# Reshaping a minibinder against an XRE family transcriptional regulator

Our starting design was a helical minibinder of 94 residues, which presented its second, third and fourth helices to an XRE family transcriptional regulator from Pseudomonadota. Every structure and binding effect here was computed, not measured.

Target sequence: MMLRLWQRERGYSDTDAGAHFGVTRQTWLRWKGGAVPGPAHMIELFRDGVAQPNDFYDLPELVAPRKAA

Starting design: GEEEKKREIKEIYEEIKKVMSGEVEDFQEILDIAEKALKILKKMNVEELEDFWEKFAKIAKKPASGRAKGAAIIIADALKEQYEIKLEEEERRQ

Here is the predicted structure of the unmutated complex.
Amino acid sequence: MMLRLWQRERGYSDTDAGAHFGVTRQTWLRWKGGAVPGPAHMIELFRDGVAQPNDFYDLPELVAPRKAA
Amino acid sequence: GEEEKKREIKEIYEEIKKVMSGEVEDFQEILDIAEKALKILKKMNVEELEDFWEKFAKIAKKPASGRAKGAAIIIADALKEQYEIKLEEEERRQ
Repeated sequence: MMLRLWQRERGYSDTDAGAHFGVTRQTWLRWKGGAVPGPAHMIELFRDGVAQPNDFYDLPELVAPRKAA
Repeated sequence: GEEEKKREIKEIYEEIKKVMSGEVEDFQEILDIAEKALKILKKMNVEELEDFWEKFAKIAKKPASGRAKGAAIIIADALKEQYEIKLEEEERRQ
């Protein structure tokens, strides 16, 4: 994700960048370190152009749970 | 109630299918559908989530675009999240 570039271009502190998306500074730091945001935040990141779909190269395995039960 | 929820689930499935097939191409529209899907998933119980997941897996296997792939990833993660939440809730009630 291009979170670091987005933040630098706007001059946001880690606290202000997190607040922009309604998250704590600690959460923002985790995202910059490679943690995957939750689905609702991924939508917001995509809408604002902070992240792009090409940042995600693999679909997770789509096997429904308890299929063999 | 339950009739309206069943209708919402059926409608969102059809909307996601159009996204995955490439019939819906506009990124903001795709994201609107993904957002709607997240809201509807929160209303589902464990059985409904399992059924939806099975159907979703078939239509999201080969998304028509990178934008559709982004939506598929979002929805797949939301399915996993909601399934874990609802399964835990059912276990606590027992």

On binder helix 2, Phe27, Leu31 and Leu38 lay along a largely hydrophobic target surface formed by Pro39, Ile43, Phe46 and Pro53. Beside them, the binder's Gln28 hydrogen-bonded to target Arg47, while its Asp32 and Glu35 formed salt bridges with that arginine.

From binder helix 4, Ile74 joined the same hydrophobic patch, and Lys69 and Ile73 reached the target's long loop around Phe56 and Leu59. Farther along that loop, Trp53 of binder helix 3 rested against target Val63, Ala64 and Pro65.

## Trial 1: Leu31→Met, Asp32→Gln and Leu38→Phe

Made together in helix 2, Leu31→Met, Asp32→Gln and Leu38→Phe were predicted to impair binding severely. Binder Leu31 had lain against target Phe46 and Arg47, Asp32 had paired with that arginine, and Leu38 had covered target Pro39, Ala40 and Ile43. The variant could not be placed reliably on the target. Lost charge or altered shape could have been responsible, but we cannot single out one change. The starting design remained the incumbent.

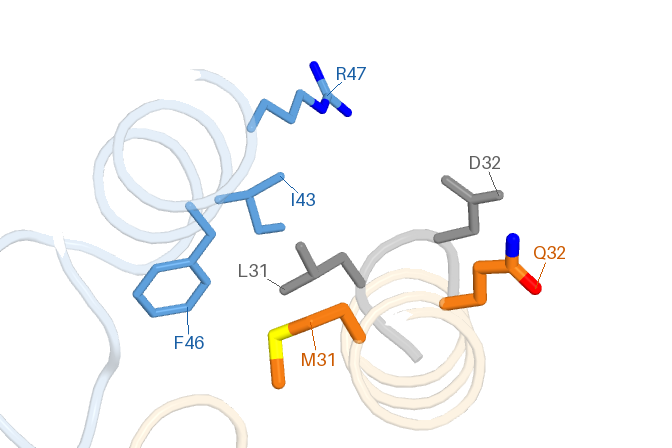
Leu31→Met and Asp32→Gln near target Ile43, Phe46 and Arg47, with old side chains gray, new ones orange and target residues blue. Only one of the repeated predictions is pictured each time, with dashes for its possible hydrogen bonds; the text follows the consensus of the predictions, so the two can differ.

## Trial 2: Ala34→Ile

Ala34→Ile came out far behind the incumbent in the prediction. This helix 2 alanine had only grazed target Ile43, and with isoleucine no convincing complex emerged. A light contact need not mean spare room, and the branched side chain probably crowded the interface.

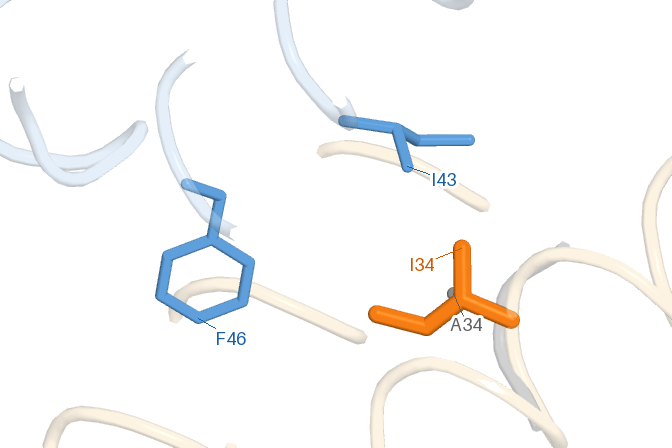
Ala34→Ile beside target Ile43 and Phe46.

## Trial 3: Leu31→Ala

Predicted binding was greatly impaired by Leu31→Ala. The leucine had reached from helix 2 to target Phe46 and Arg47, and without it the binder's placement was uncertain. Leucine can nestle against both an aromatic ring and arginine's hydrocarbon stem, whereas a methyl group likely fell short.

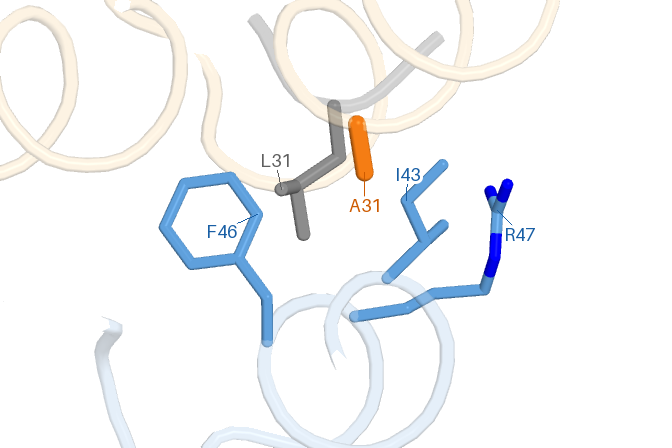
Leu31→Ala with target Ile43, Phe46 and Arg47.

## Trial 4: Leu38→Ala

Two turns along the helix, Leu38→Ala also finished far behind in the prediction. Leucine had met target Pro39, Ala40 and Ile43, while alanine gave no dependable bound arrangement. Covering this nonpolar patch apparently mattered, and the starting design stayed on.

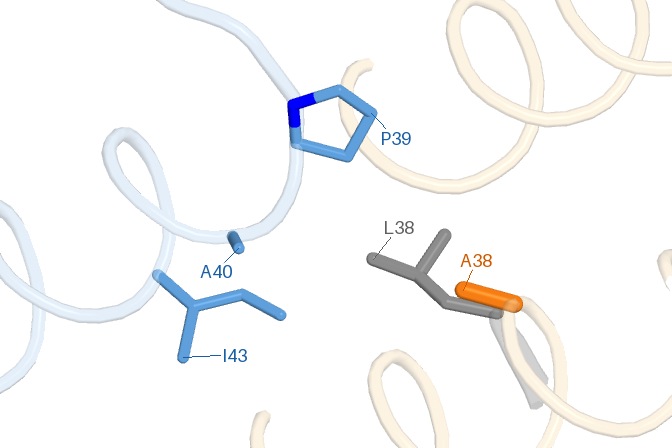
Leu38→Ala facing target Pro39, Ala40 and Ile43.

## Trial 5: Trp53→Ile, Ala76→Tyr and Asp77→Val

The combination of Trp53→Ile, Ala76→Tyr and Asp77→Val was predicted to improve binding, and it became the incumbent. In binder helix 3, Ile53 gave up the tryptophan's contacts with target Val63, Ala64 and Pro65 and found no lasting partner at this stage. In helix 4, Ala76 had merely brushed target Pro60 and Leu62, whereas tyrosine lay against target Tyr57 and Leu62. Binder Asp77 had scarcely reached target Pro39, but valine engaged Pro39, Met42 and Tyr57.

The binder also shifted. Among other adjustments, its Glu35 came against target Ile43 and its Asp32 lost the salt bridge to target Arg47. Replacing a carboxylate beside nonpolar residues and adding an aromatic ring were both plausible gains, but the credit belongs to the three changes as a set.

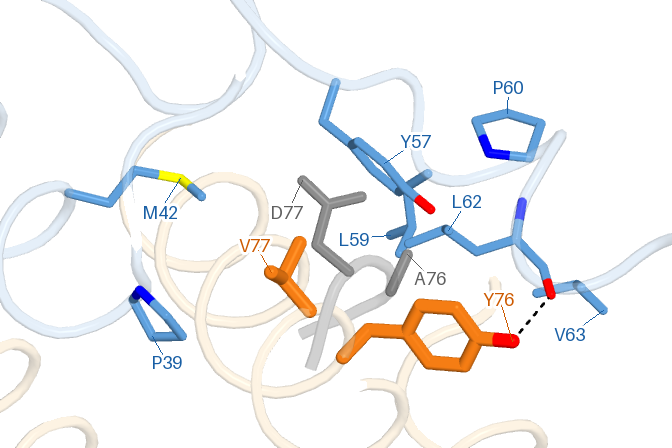
Ala76→Tyr and Asp77→Val among target residues including Pro39, Met42, Tyr57 and Leu62.

## Trial 6: Ala34→Tyr

Against the new incumbent, Ala34→Tyr was predicted to impair binding sharply. The alanine now sat snugly against target Ile43, and tyrosine left the complex poorly defined. With isoleucine and tyrosine both faring badly, this spot on helix 2 seemed to need a small side chain.

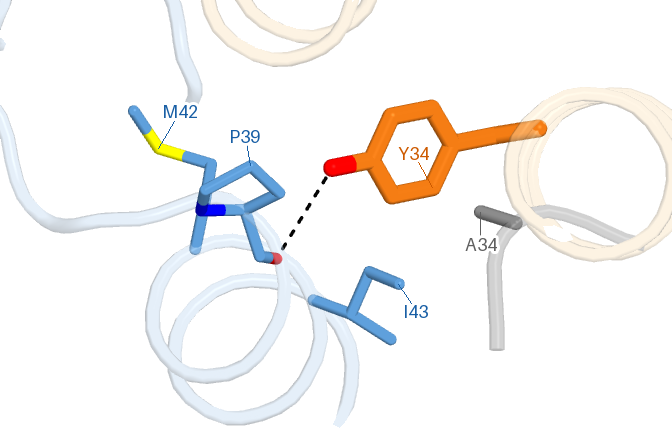
Ala34→Tyr near target Pro39, Met42 and Ile43.

## Trial 7: Leu38→Ser

The prediction put Leu38→Ser far behind. In the incumbent, this leucine touched target Pro39 and Ala40; the serine variant had no trustworthy placement. Being short and polar, serine presumably left that surface uncovered, much as alanine would.

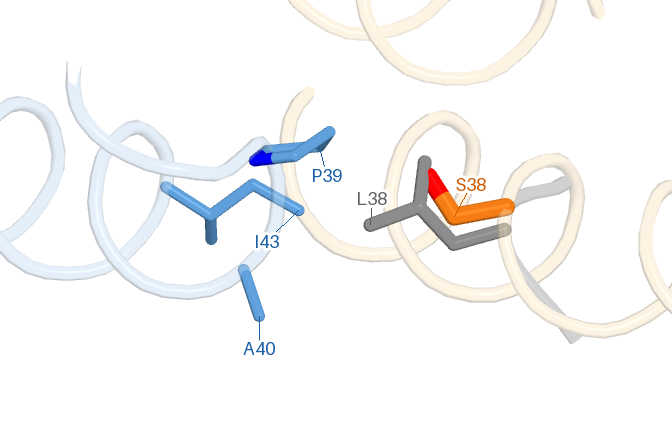
Leu38→Ser, overlaid on the earlier design's pose, with target Pro39, Ala40 and Ile43.

## Trial 8: Glu54→Tyr

Glu54→Tyr came out about level in the prediction and was not kept. The glutamate on helix 3 had only skimmed target Arg66, and tyrosine made no persistent contact. Neither side chain appeared to contribute much at this edge of the interface.

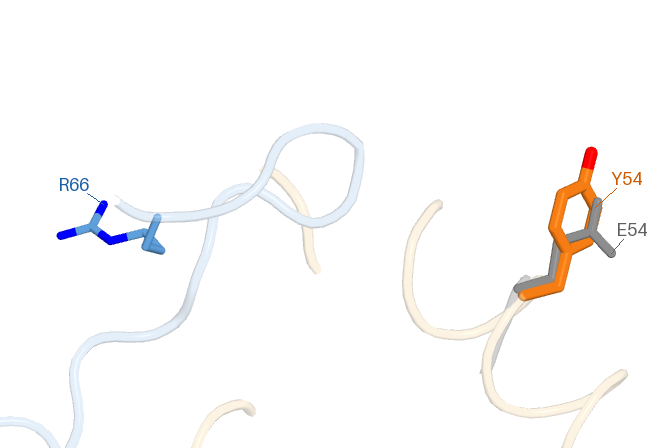
Glu54→Tyr near target Arg66.

## Trial 9: Gly70→Trp

With Gly70→Trp, binding was predicted to be heavily impaired. The glycine on helix 4 had sat just within reach of target Phe46 and Pro53, and tryptophan yielded no credible complex. The lack of a side chain may have been what let the helix approach so closely.

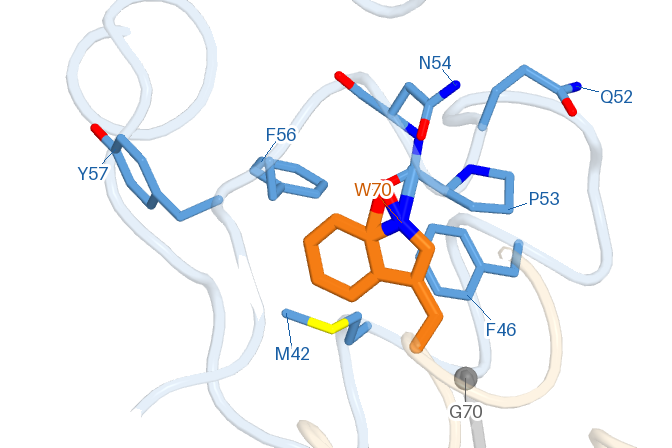
Gly70→Trp amid target residues including Met42, Phe46, Pro53 and Phe56.

## Trial 10: Ile73→Met

Ile73→Met came out ahead in the prediction and was carried forward. From helix 4, isoleucine had contacted target Pro53, Asn54, Tyr57 and Leu59. Methionine kept Pro53 and traded the others for target Val36, Met42 and Phe56, suggesting that its longer, flexible chain reached farther into a hydrophobic recess.

The binder shifted again, restoring the salt bridge from its Asp32 to target Arg47 and returning its Phe27 to target Pro53, although its Val77 left target Tyr57. Some of the benefit may have come from this resettling.

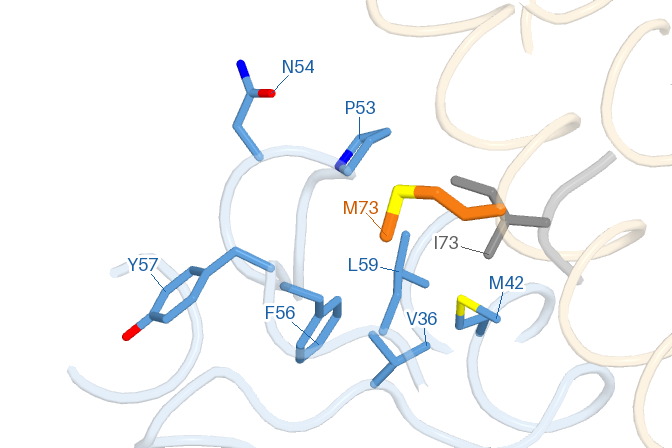
Ile73→Met with target residues including Val36, Met42, Pro53 and Phe56.

## Trial 11: Leu79→Ile

Leu79→Ile left predicted binding essentially unchanged, so the incumbent stood. Neither side chain at this helix 4 position held a contact with the target. Binder Tyr83 parted from target Pro65, apparently at little cost.

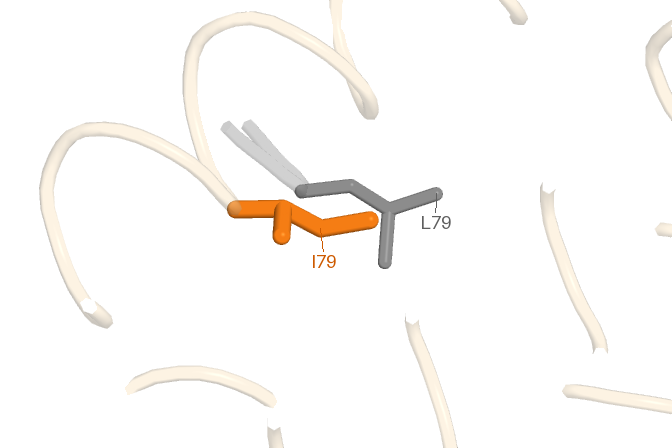
Leu79→Ile, with no target residue near enough to show.

## Trial 12: Leu31→Ala

Tried on the current incumbent, Leu31→Ala again fell far behind in the prediction. The leucine still lay against target Phe46 and Arg47, and trimming it once more left the binding mode uncertain. The gains elsewhere had evidently not made it dispensable.

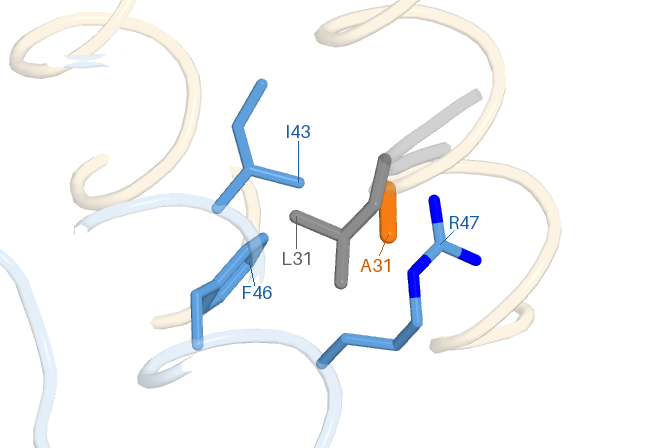
Leu31→Ala opposite target Ile43, Phe46 and Arg47.

## Trial 13: Lys80→Ile

Predicted binding improved with Lys80→Ile, giving us a new incumbent. The lysine on helix 4 had stretched along target Pro60, Glu61 and Leu62, while isoleucine touched only Leu62. Elsewhere, the binder's own Phe56 came against that leucine, and its Lys69 formed a salt bridge with target Asp58. Binder Tyr76 lost a hydrogen bond to the backbone of target Leu62. A better hydrophobic enclosure of that leucine, along with the new charge pair, may have outweighed the losses.

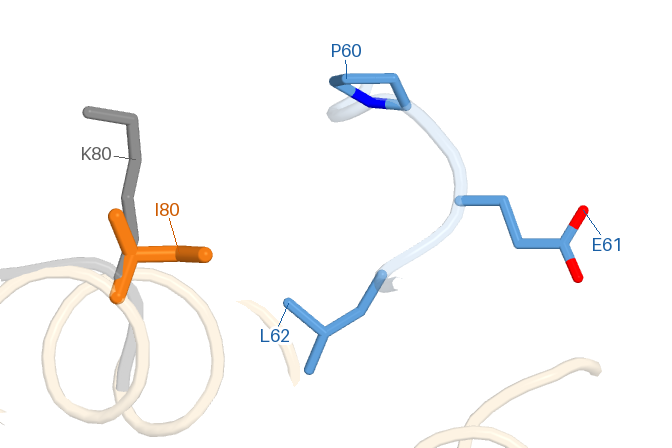
Lys80→Ile alongside target Pro60, Glu61 and Leu62.

## Trial 14: Leu38→Ser

Leu38→Ser, repeated in this background, was predicted to impair binding drastically. The leucine now rested on target Pro39 and Ile43, and serine again produced no reliable complex. The need for nonpolar bulk here seemed to persist as the binder moved.

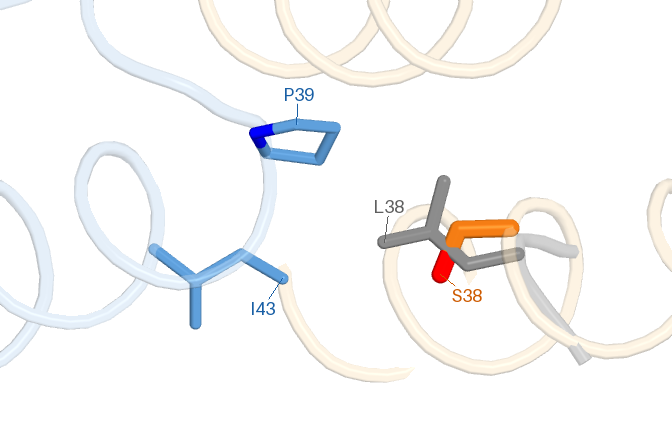
Leu38→Ser beside target Pro39 and Ile43.

## Trial 15: Gly66→Val

Gly66→Val moved ahead of the incumbent in the prediction and replaced it. Glycine, early in helix 4, had hardly met target Pro53, whereas valine settled against its ring. The valine probably filled an open space, which the much bulkier tryptophan a turn away at binder position 70 had apparently lacked.

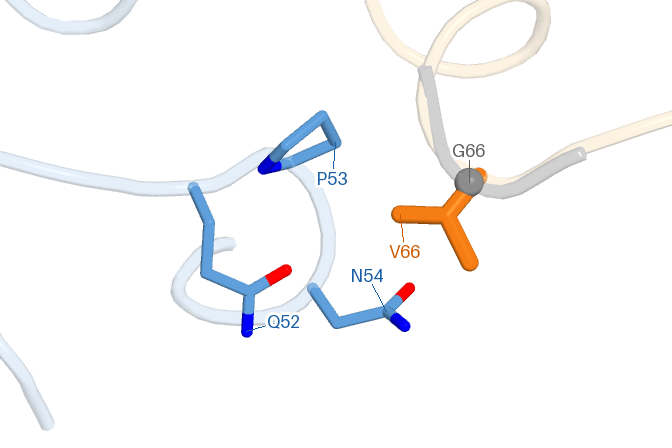
Gly66→Val next to target Gln52, Pro53 and Asn54.

## Trial 16: Phe56→Val

Phe56→Val, in binder helix 3, came out behind in the prediction and was dropped. The phenylalanine had leaned on target Leu62. Valine did not sustain that contact, and binder Ile80 lost touch with the same leucine, suggesting that the ring supported a small hydrophobic cluster.

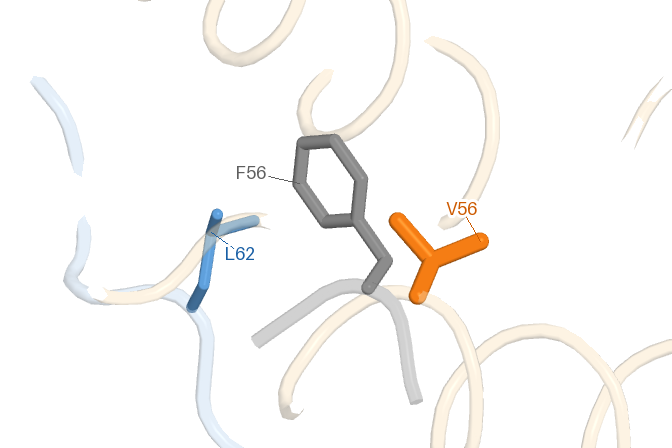
Binder Phe56→Val near target Leu62.

## What this target wants from a binder

The best design came from trial 15 and finished far ahead of the start in the prediction. It carried Trp53→Ile, Gly66→Val, Ile73→Met, Ala76→Tyr, Asp77→Val and Lys80→Ile.

Final design: GEEEKKREIKEIYEEIKKVMSGEVEDFQEILDIAEKALKILKKMNVEELEDFIEKFAKIAKKPASVRAKGAAMIIYVALIEQYEIKLEEEERRQ

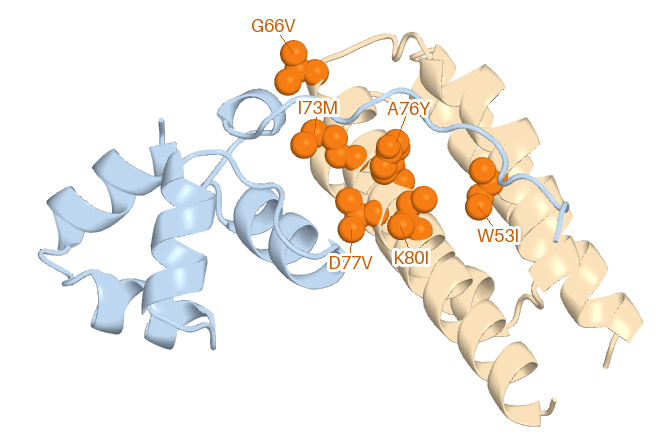
The whole final complex, with the target pale blue, the binder pale orange and side chains that differ from the start as orange spheres.

The predictions favored nonpolar cover over target Pro39, Met42, Ile43 and Phe46. On the binder, that meant keeping Leu31 and Leu38, with Ile74 and Val77 alongside. Target Arg47 was met by the binder's polar Gln28 and acidic Asp32 and Glu35, although none of these was tested alone.

They also favored hydrophobic side chains sized to the target's loops: valine at binder position 66 against target Pro53, and flexible methionine at 73 reaching target Val36 and Phe56. The binder's Phe56, Tyr76 and Ile80 gathered around target Leu62, joined in the final model by binder Ile53.

The changes tried at binder positions 54 and 79 made little difference. What the predictions disfavored was shrinking the binder's Leu31, Leu38 or Phe56, or forcing bulk onto its Ala34 or Gly70, where the helices seemed to need room to lie close.